The target is a (S)-ureidoglycine aminohydrolase cupin domain-containing protein from Methylobacterium.

Target sequence: MGIVKQLITTSGPLLAYMSAVPLLRMVPFWQRPAPPLLDGPVQRTVDFPAVQPPAEPYAWPRAQVLSGNPVQTATYIYTSPDSLFAAGIWTCEVGKFRIDFGRAEFIQILEGVVIVTDAEGASRTYRAGDAFVTPKGFSGTWDVIEPIKKHFTWYGSGE

Starting minibinder: GSLDEKSPDFKKEVKRYMSLGFTREEAKKLYVFAINHNMIAKALTKEDLDTLLAVIQRQEARQ

The two are predicted to dock like this:
Amino acid sequence: MGIVKQLITTSGPLLAYMSAVPLLRMVPFWQRPAPPLLDGPVQRTVDFPAVQPPAEPYAWPRAQVLSGNPVQTATYIYTSPDSLFAAGIWTCEVGKFRIDFGRAEFIQILEGVVIVTDAEGASRTYRAGDAFVTPKGFSGTWDVIEPIKKHFTWYGSGE
Amino acid sequence: GSLDEKSPDFKKEVKRYMSLGFTREEAKKLYVFAINHNMIAKALTKEDLDTLLAVIQRQEARQ
Repeated sequence: MGIVKQLITTSGPLLAYMSAVPLLRMVPFWQRPAPPLLDGPVQRTVDFPAVQPPAEPYAWPRAQVLSGNPVQTATYIYTSPDSLFAAGIWTCEVGKFRIDFGRAEFIQILEGVVIVTDAEGASRTYRAGDAFVTPKGFSGTWDVIEPIKKHFTWYGSGE
Repeated sequence: GSLDEKSPDFKKEVKRYMSLGFTREEAKKLYVFAINHNMIAKALTKEDLDTLLAVIQRQEARQ
């Protein structure tokens, strides 16, 4: 098993990860680690809501629509302070359209069915429960057969 | 999302949007929107941009 050790920079002296207070029982004598020297606001998790908040719909550009009317919504749940990472919820009605990815994007389909075709004509069908990545530079078509809901994340400057 | 305003694509398309009648601020918002939504920014017509600007303005009004 290969473990990539790149990790946790919390102090390794957590070997003092033993813990707990005395009382009266015997607590072994050992050196307690110094508290971590952490400054700045505490970072916490950000929940994705089970129901997408109301979102303003937008039409896909007409020159890029091949069929149907794939009206979409997007809700950004989290964007990093440097704006290089984002995560959110996207929906799309039935339709087929051209689309380009200027950033690699991880996608988890929650509802619906889409056929994704790359620039060489190879197709894959994705549905609820499937996950995939569109690499940076992906160019192709999405053919939404049943209305899609996806969670997505992307990273990069968008060039 | 994060965009490099010095990139050639950013400068080129913002200039083109301005030539279609948008202010510089409007053109920047439109380009950012297009990239963040994986649209083909160089293929957006004036009609597309008019429609998208209305969407952006409604989103901003909800803030």

Every structure here is computed, and each verdict rests on a predicted interface score, not on measured affinity.

Problem: What does D48N do in the binder's third helix?

Solution: It is expected to hurt badly. D48 rests against target P61 and hydrogen-bonds to the backbone of target R62, whereas the asparagine candidate cannot be placed reliably. The two side chains are similar in size, so the charge probably matters.

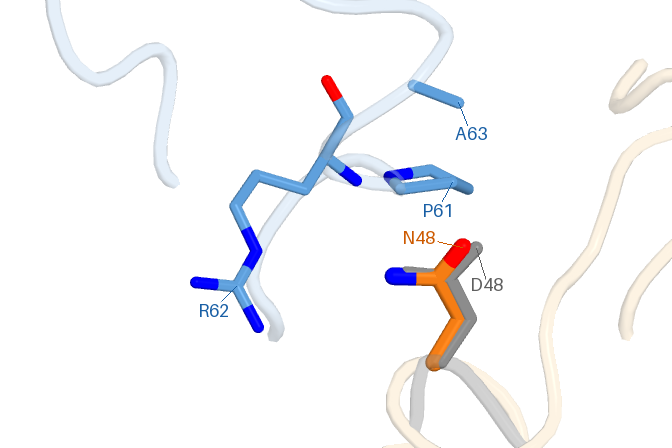
D48N overlaid on the earlier pose near target P61 and R62, with the old side chain gray, the new one orange and target residues blue. These views use one predicted model apiece and draw its polar contacts as dashes; the text counts only contacts that most of the models share.

Problem: How does N38M fare, in the loop after the binder's second helix?

Solution: It is far inferior by the score. N38 lies against target I99 and F101, pairs backbones with D100 and hydrogen-bonds to E105. Methionine yields no trustworthy pose, suggesting that this site needs a compact polar group.

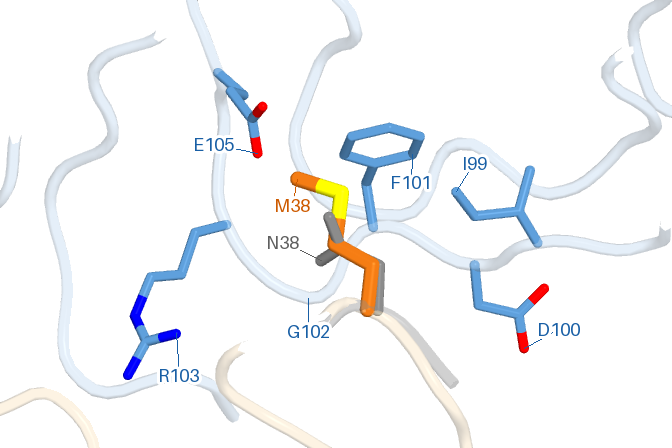
N38M overlaid on the earlier pose, among target I99, D100, F101 and E105.

Problem: What about I40N, in the same loop?

Solution: The score is about level, and I40 stays. Isoleucine contacts target Q64, R98 and D100, while asparagine only grazes D100, and binder S2 also leaves target S83. The contacts do not explain why these losses cost so little.

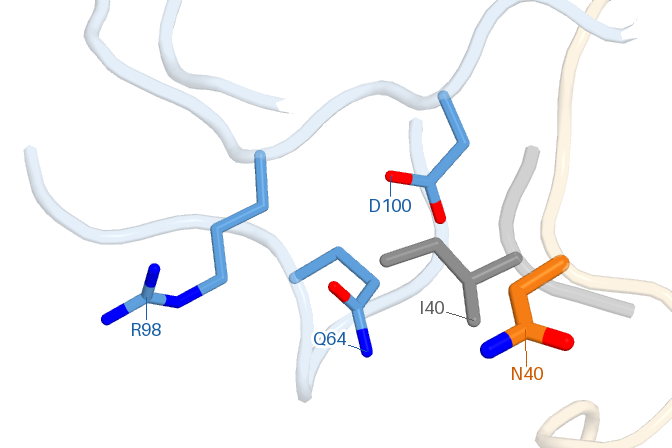
I40N beside target Q64, R98 and D100.

Problem: Suppose the binder takes D48W. What follows?

Solution: This candidate is far inferior by the score, and its placement is uncertain. Tryptophan removes the carboxylate that bonds to the target R62 backbone, and its bulk may crowd target P61.

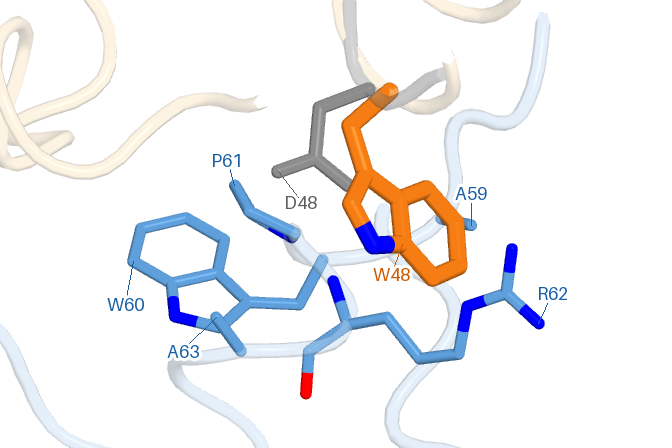
D48W overlaid on the earlier pose near target W60, P61 and R62.

Problem: What happens with N36D/N38S, where the binder's second helix meets the loop?

Solution: The pair is expected to hurt greatly. N36 hydrogen-bonds to target R103 and, through its backbone, to Y76, while N38 holds target D100 and E105. No dependable pose remains, and this candidate alone cannot divide the blame.

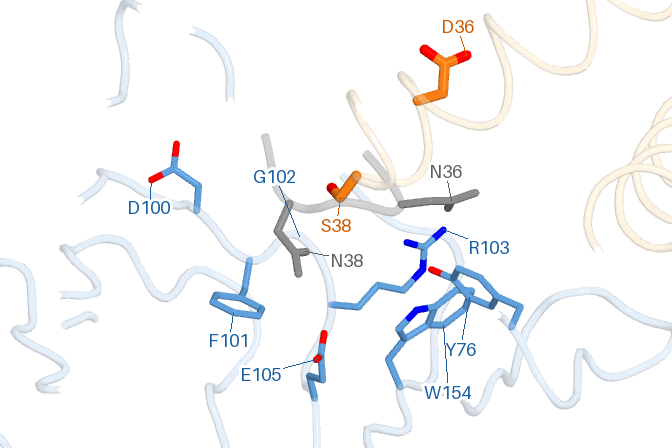
N36D/N38S with target Y76, D100, R103 and E105.

Problem: How does S7D compare, near the binder's N-terminus?

Solution: It makes no clear difference and is not kept. A hydrogen bond to target E159 gives way to a glancing contact, and binder S2 loses target S83. These contacts appear dispensable.

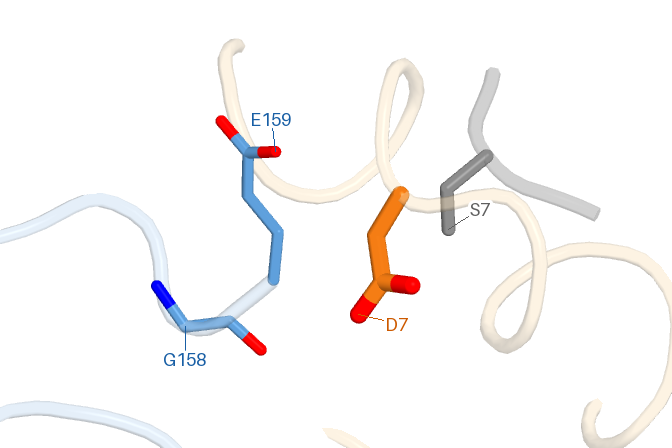
S7D near target G158 and E159.

Problem: What does the binder change N36D do alone?

Solution: By the score it is far inferior, with no convincing pose. An acid might seem suited to target R103, but aspartate cannot donate hydrogen bonds through its side chain and is costly to bury. Either could explain the preference for the amide.

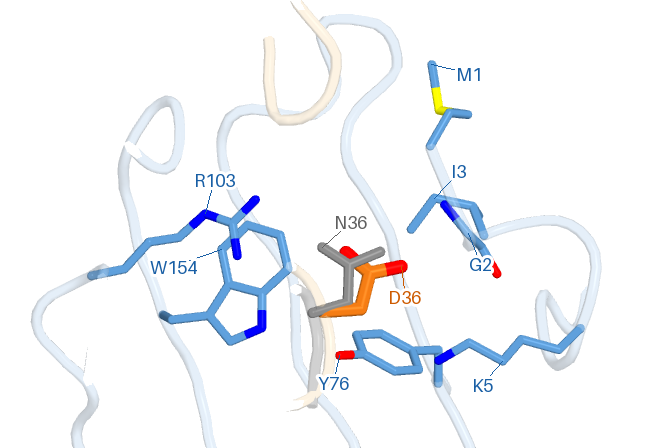
N36D with target Y76, R103 and W154.

Problem: Where does A43E, in the binder's central loop, rank?

Solution: It is superior by the score and becomes the working design. Alanine merely brushes target Q64, whereas glutamate reaches target R98 and forms a salt bridge, the likely source of the gain. Binder L3 also settles against target G158.

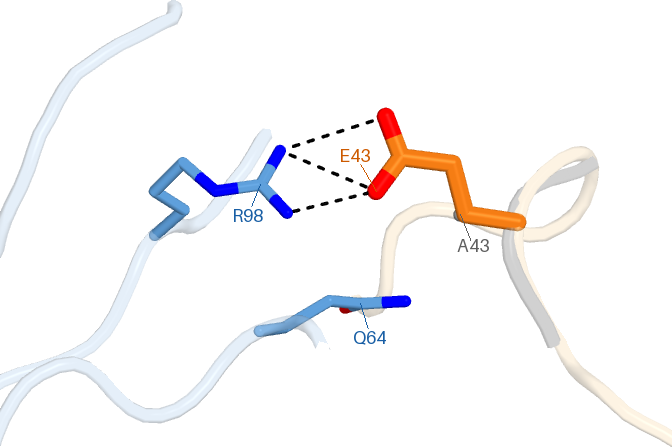
A43E beside target Q64 and R98.

Problem: And if that position changes again, with E43H?

Solution: This is expected to hurt, so E43 stays. Histidine, shorter and mostly neutral, only skims target A63, Q64 and R98. Binder E47 gains contact with target R62 and binder L3 loses target G158, but the missing salt bridge is the simplest explanation.

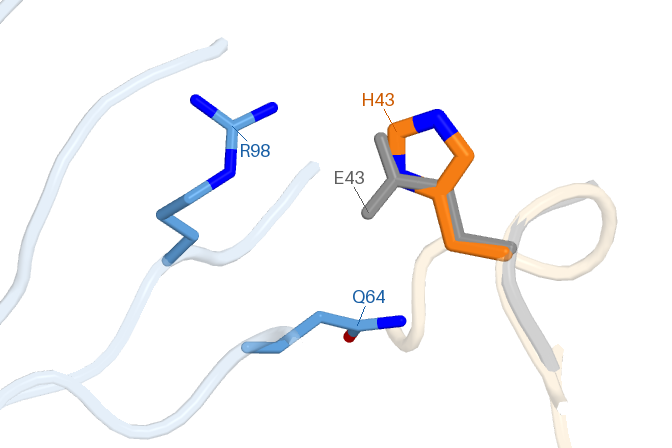
E43H beside target Q64 and R98.

Problem: What comes of L52E in the binder's third helix?

Solution: The candidate is far inferior by the score and has no reliable placement. L52 hardly meets target A59, so direct contacts do not explain this. Leucine may support the binder's own fold, in a spot unsuited to a charge.

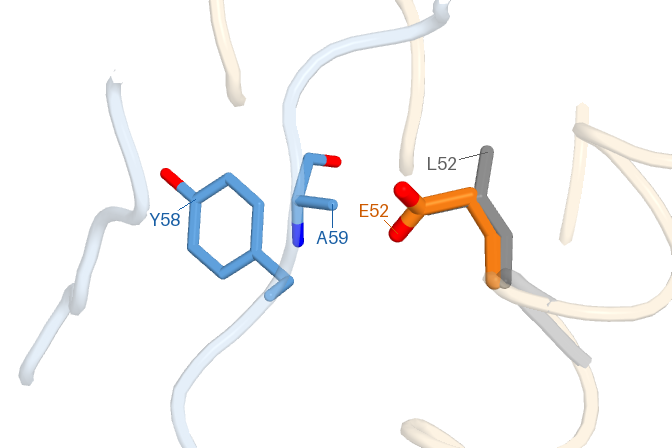
L52E overlaid on the earlier pose near target Y58 and A59.

Problem: How does D48N fare now that the binder carries E43?

Solution: Again it is expected to hurt badly, leaving the pose uncertain. The added bridge to target R98 apparently cannot replace what aspartate provides at target P61 and R62.

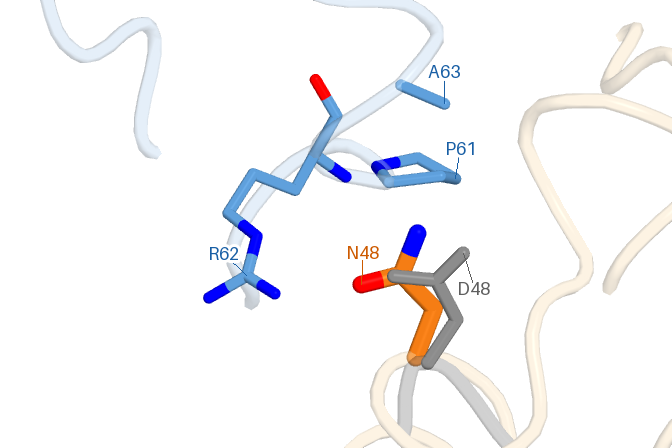
D48N overlaid on the earlier pose beside target P61, R62 and A63.

Problem: What should we expect from N38R/D48E in the binder?

Solution: The score marks it as far inferior, and no credible pose emerges. Arginine could in principle pair with target E105, and glutamate keeps the charge near target R62. Both are longer than the residues they replace and may not fit, though their effects cannot be separated.

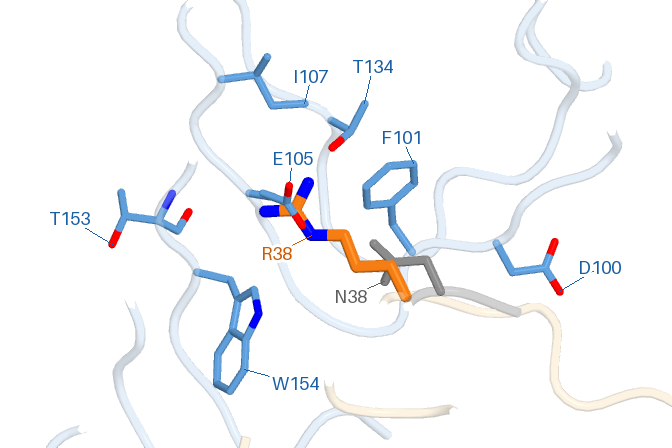
N38R overlaid on the earlier pose among target D100, F101, E105 and W154.

Problem: What of F10D/H37R, in the binder's first and second helices?

Solution: The result is roughly a tie, and neither change is kept. Arginine lies against target Y58 as histidine does, plausibly serving the same purpose. Binder position 10 loses a faint touch on target E159, and binder S2 and L3 lose packing against target S83 and G158.

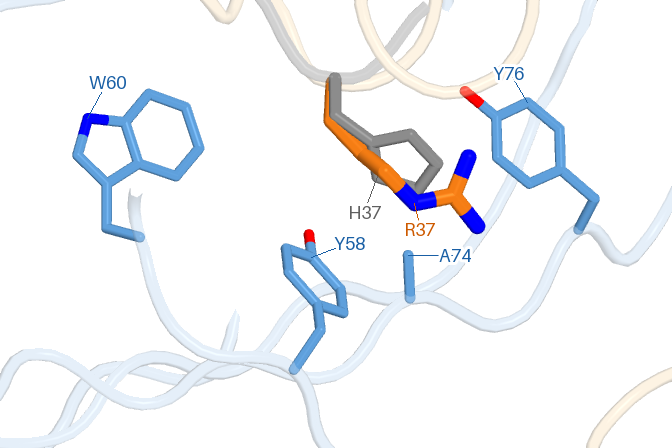
H37R with target Y58, W60 and Y76.

Problem: Does G1Q, at the binder's tip, matter?

Solution: The score is essentially unmoved, so G1 stays. Either residue only grazes target S83, and the added side chain finds no firm partner.

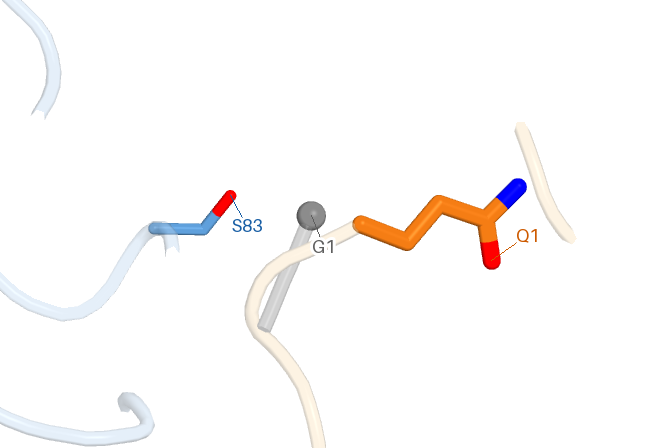
G1Q near target S83.

Problem: How does D9R/E26Q do, in the binder's first and second helices?

Solution: It is expected to help, and both changes join the working design. D9 sits near the like charge of target E159, while arginine touches that residue lightly. Relief of repulsion is a plausible cause, but E26Q may contribute, although position 26 has no lasting target contact before or after.

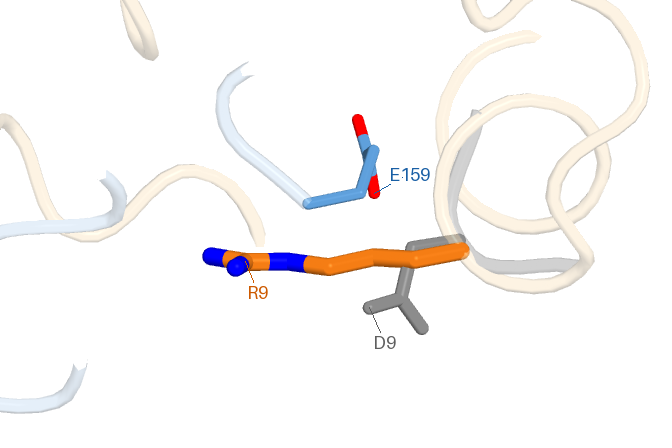
D9R near target E159.

Problem: What is the effect of I35A/I40R, in the binder's second helix and central loop?

Solution: Together they are expected to hurt greatly. Alanine gives up packing against target G158. R40 keeps the old contacts and adds a salt bridge to target D100 and a hydrogen bond to S139, while binder E47 bridges to target R62. However, R40 also lies near the positive target R98. That repulsion, the lost packing or both may outweigh the new bonds.

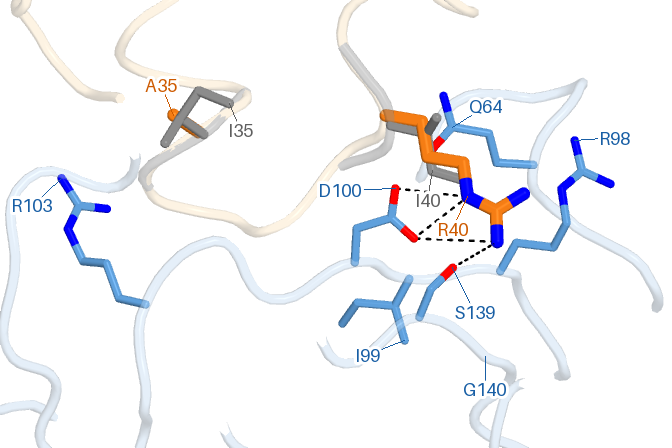
I35A/I40R with target Q64, R98, D100, R103 and S139.

Problem: And Y31K/I40S, in those same binder segments?

Solution: This pair is far inferior by the score. In the working design Y31 leans on target E159 and hydrogen-bonds to it, and lysine does neither. Serine retains only a trace of contact with target Q64. Binder N38 loses its backbone bond to target D100, though binder R9 gains packing on E159. Since I40N is tolerated earlier, the loss of isoleucine need not be the cause.

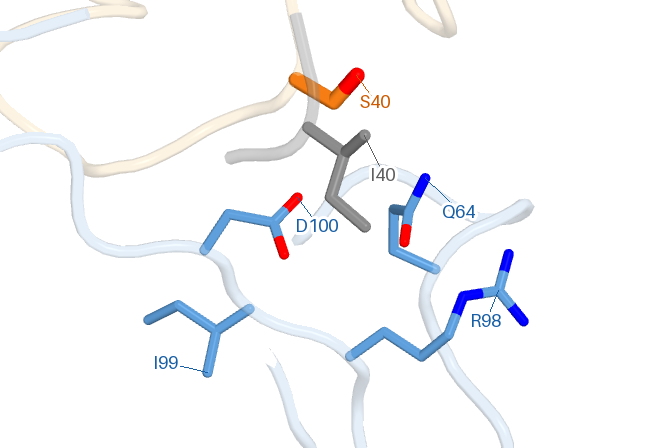
I40S beside target Q64, R98 and D100.

Problem: What does T51D do in the binder's third helix?

Solution: It is superior by the score and is carried forward. Threonine has no stable target partner, but aspartate forms a salt bridge with target R62, as binder D48 now does too. Two acids around one arginine probably secure this helix. Elsewhere, binder R9 bonds to the target G158 backbone and binder S7 loses packing on target E159.

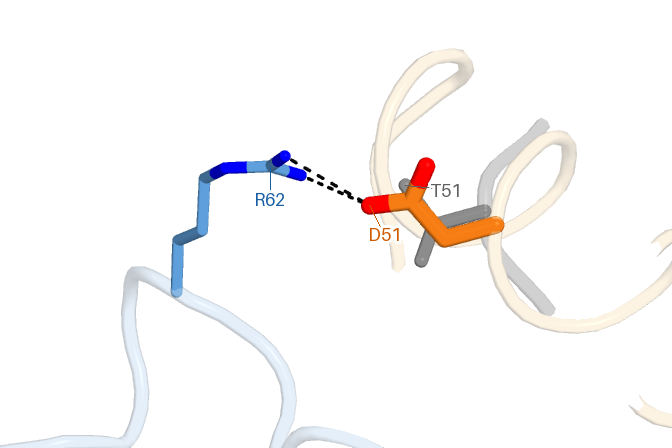
T51D beside target R62.

Problem: How does S2R/R62F fare, at opposite ends of the binder?

Solution: It is expected to hurt badly. R2 bonds to the backbone of target P81, while F62 trades a salt bridge with target E56 for simple packing. The binder shifts. Its N38 gains bonds to the target G102 and R103 backbones and its R9 meets E159, but its F33, I35 and N36 lose contacts with target Y58, G158 and R103, respectively. Either change could drive this rearrangement.

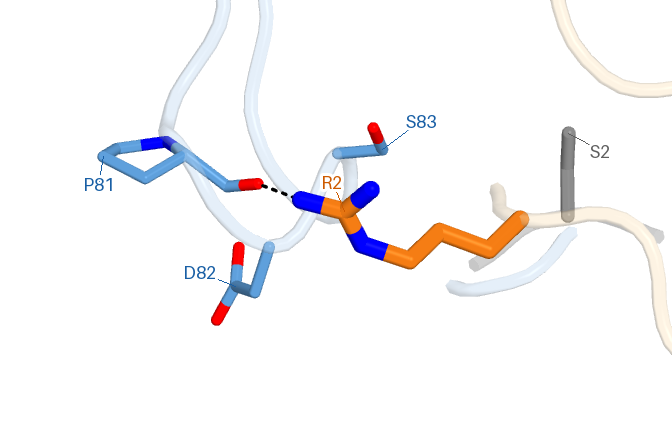
S2R near target P81, D82 and S83, with the old binder overlaid on the new pose.

The best design carries D9R/E26Q/A43E/T51D. It is far superior to the start by the score, and its interface is predicted with confidence.

Final sequence: GSLDEKSPRFKKEVKRYMSLGFTREQAKKLYVFAINHNMIAKELTKEDLDDLLAVIQRQEARQ

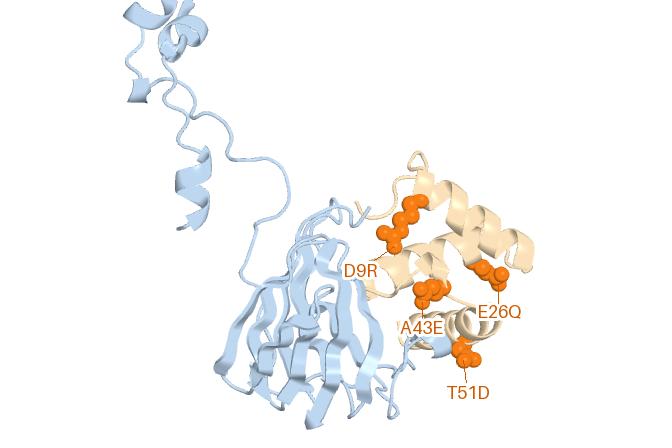
The final complex, with the target pale blue, the binder pale orange and side chains that differ from the start as orange spheres.

What, then, does this target want? The predictions favor a binder that keeps N36 against target Y76 and R103, N38 against target D100 and E105, and D48 against target P61 and R62. Every candidate that alters one of these three falls far behind. They also favor acids at binder positions 43 and 51, facing target R98 and R62, and possibly arginine in place of an acid at position 9, near target E159.

Around these polar contacts, binder F33, H37, M39, L44 and V55 cover the target's Y58, W60 and P61 patch in the model, and binder R58 and R62 pair with target E56, though none of these is varied alone. Binder positions 1, 7, 10 and 37 tolerate the changes tried, and position 40 accepts asparagine. The predictions argue against acids at binder positions 36 and 52 and, less certainly because the changes come in pairs, against giving up binder Y31, I35 or R62 or placing a positive charge beside target R98.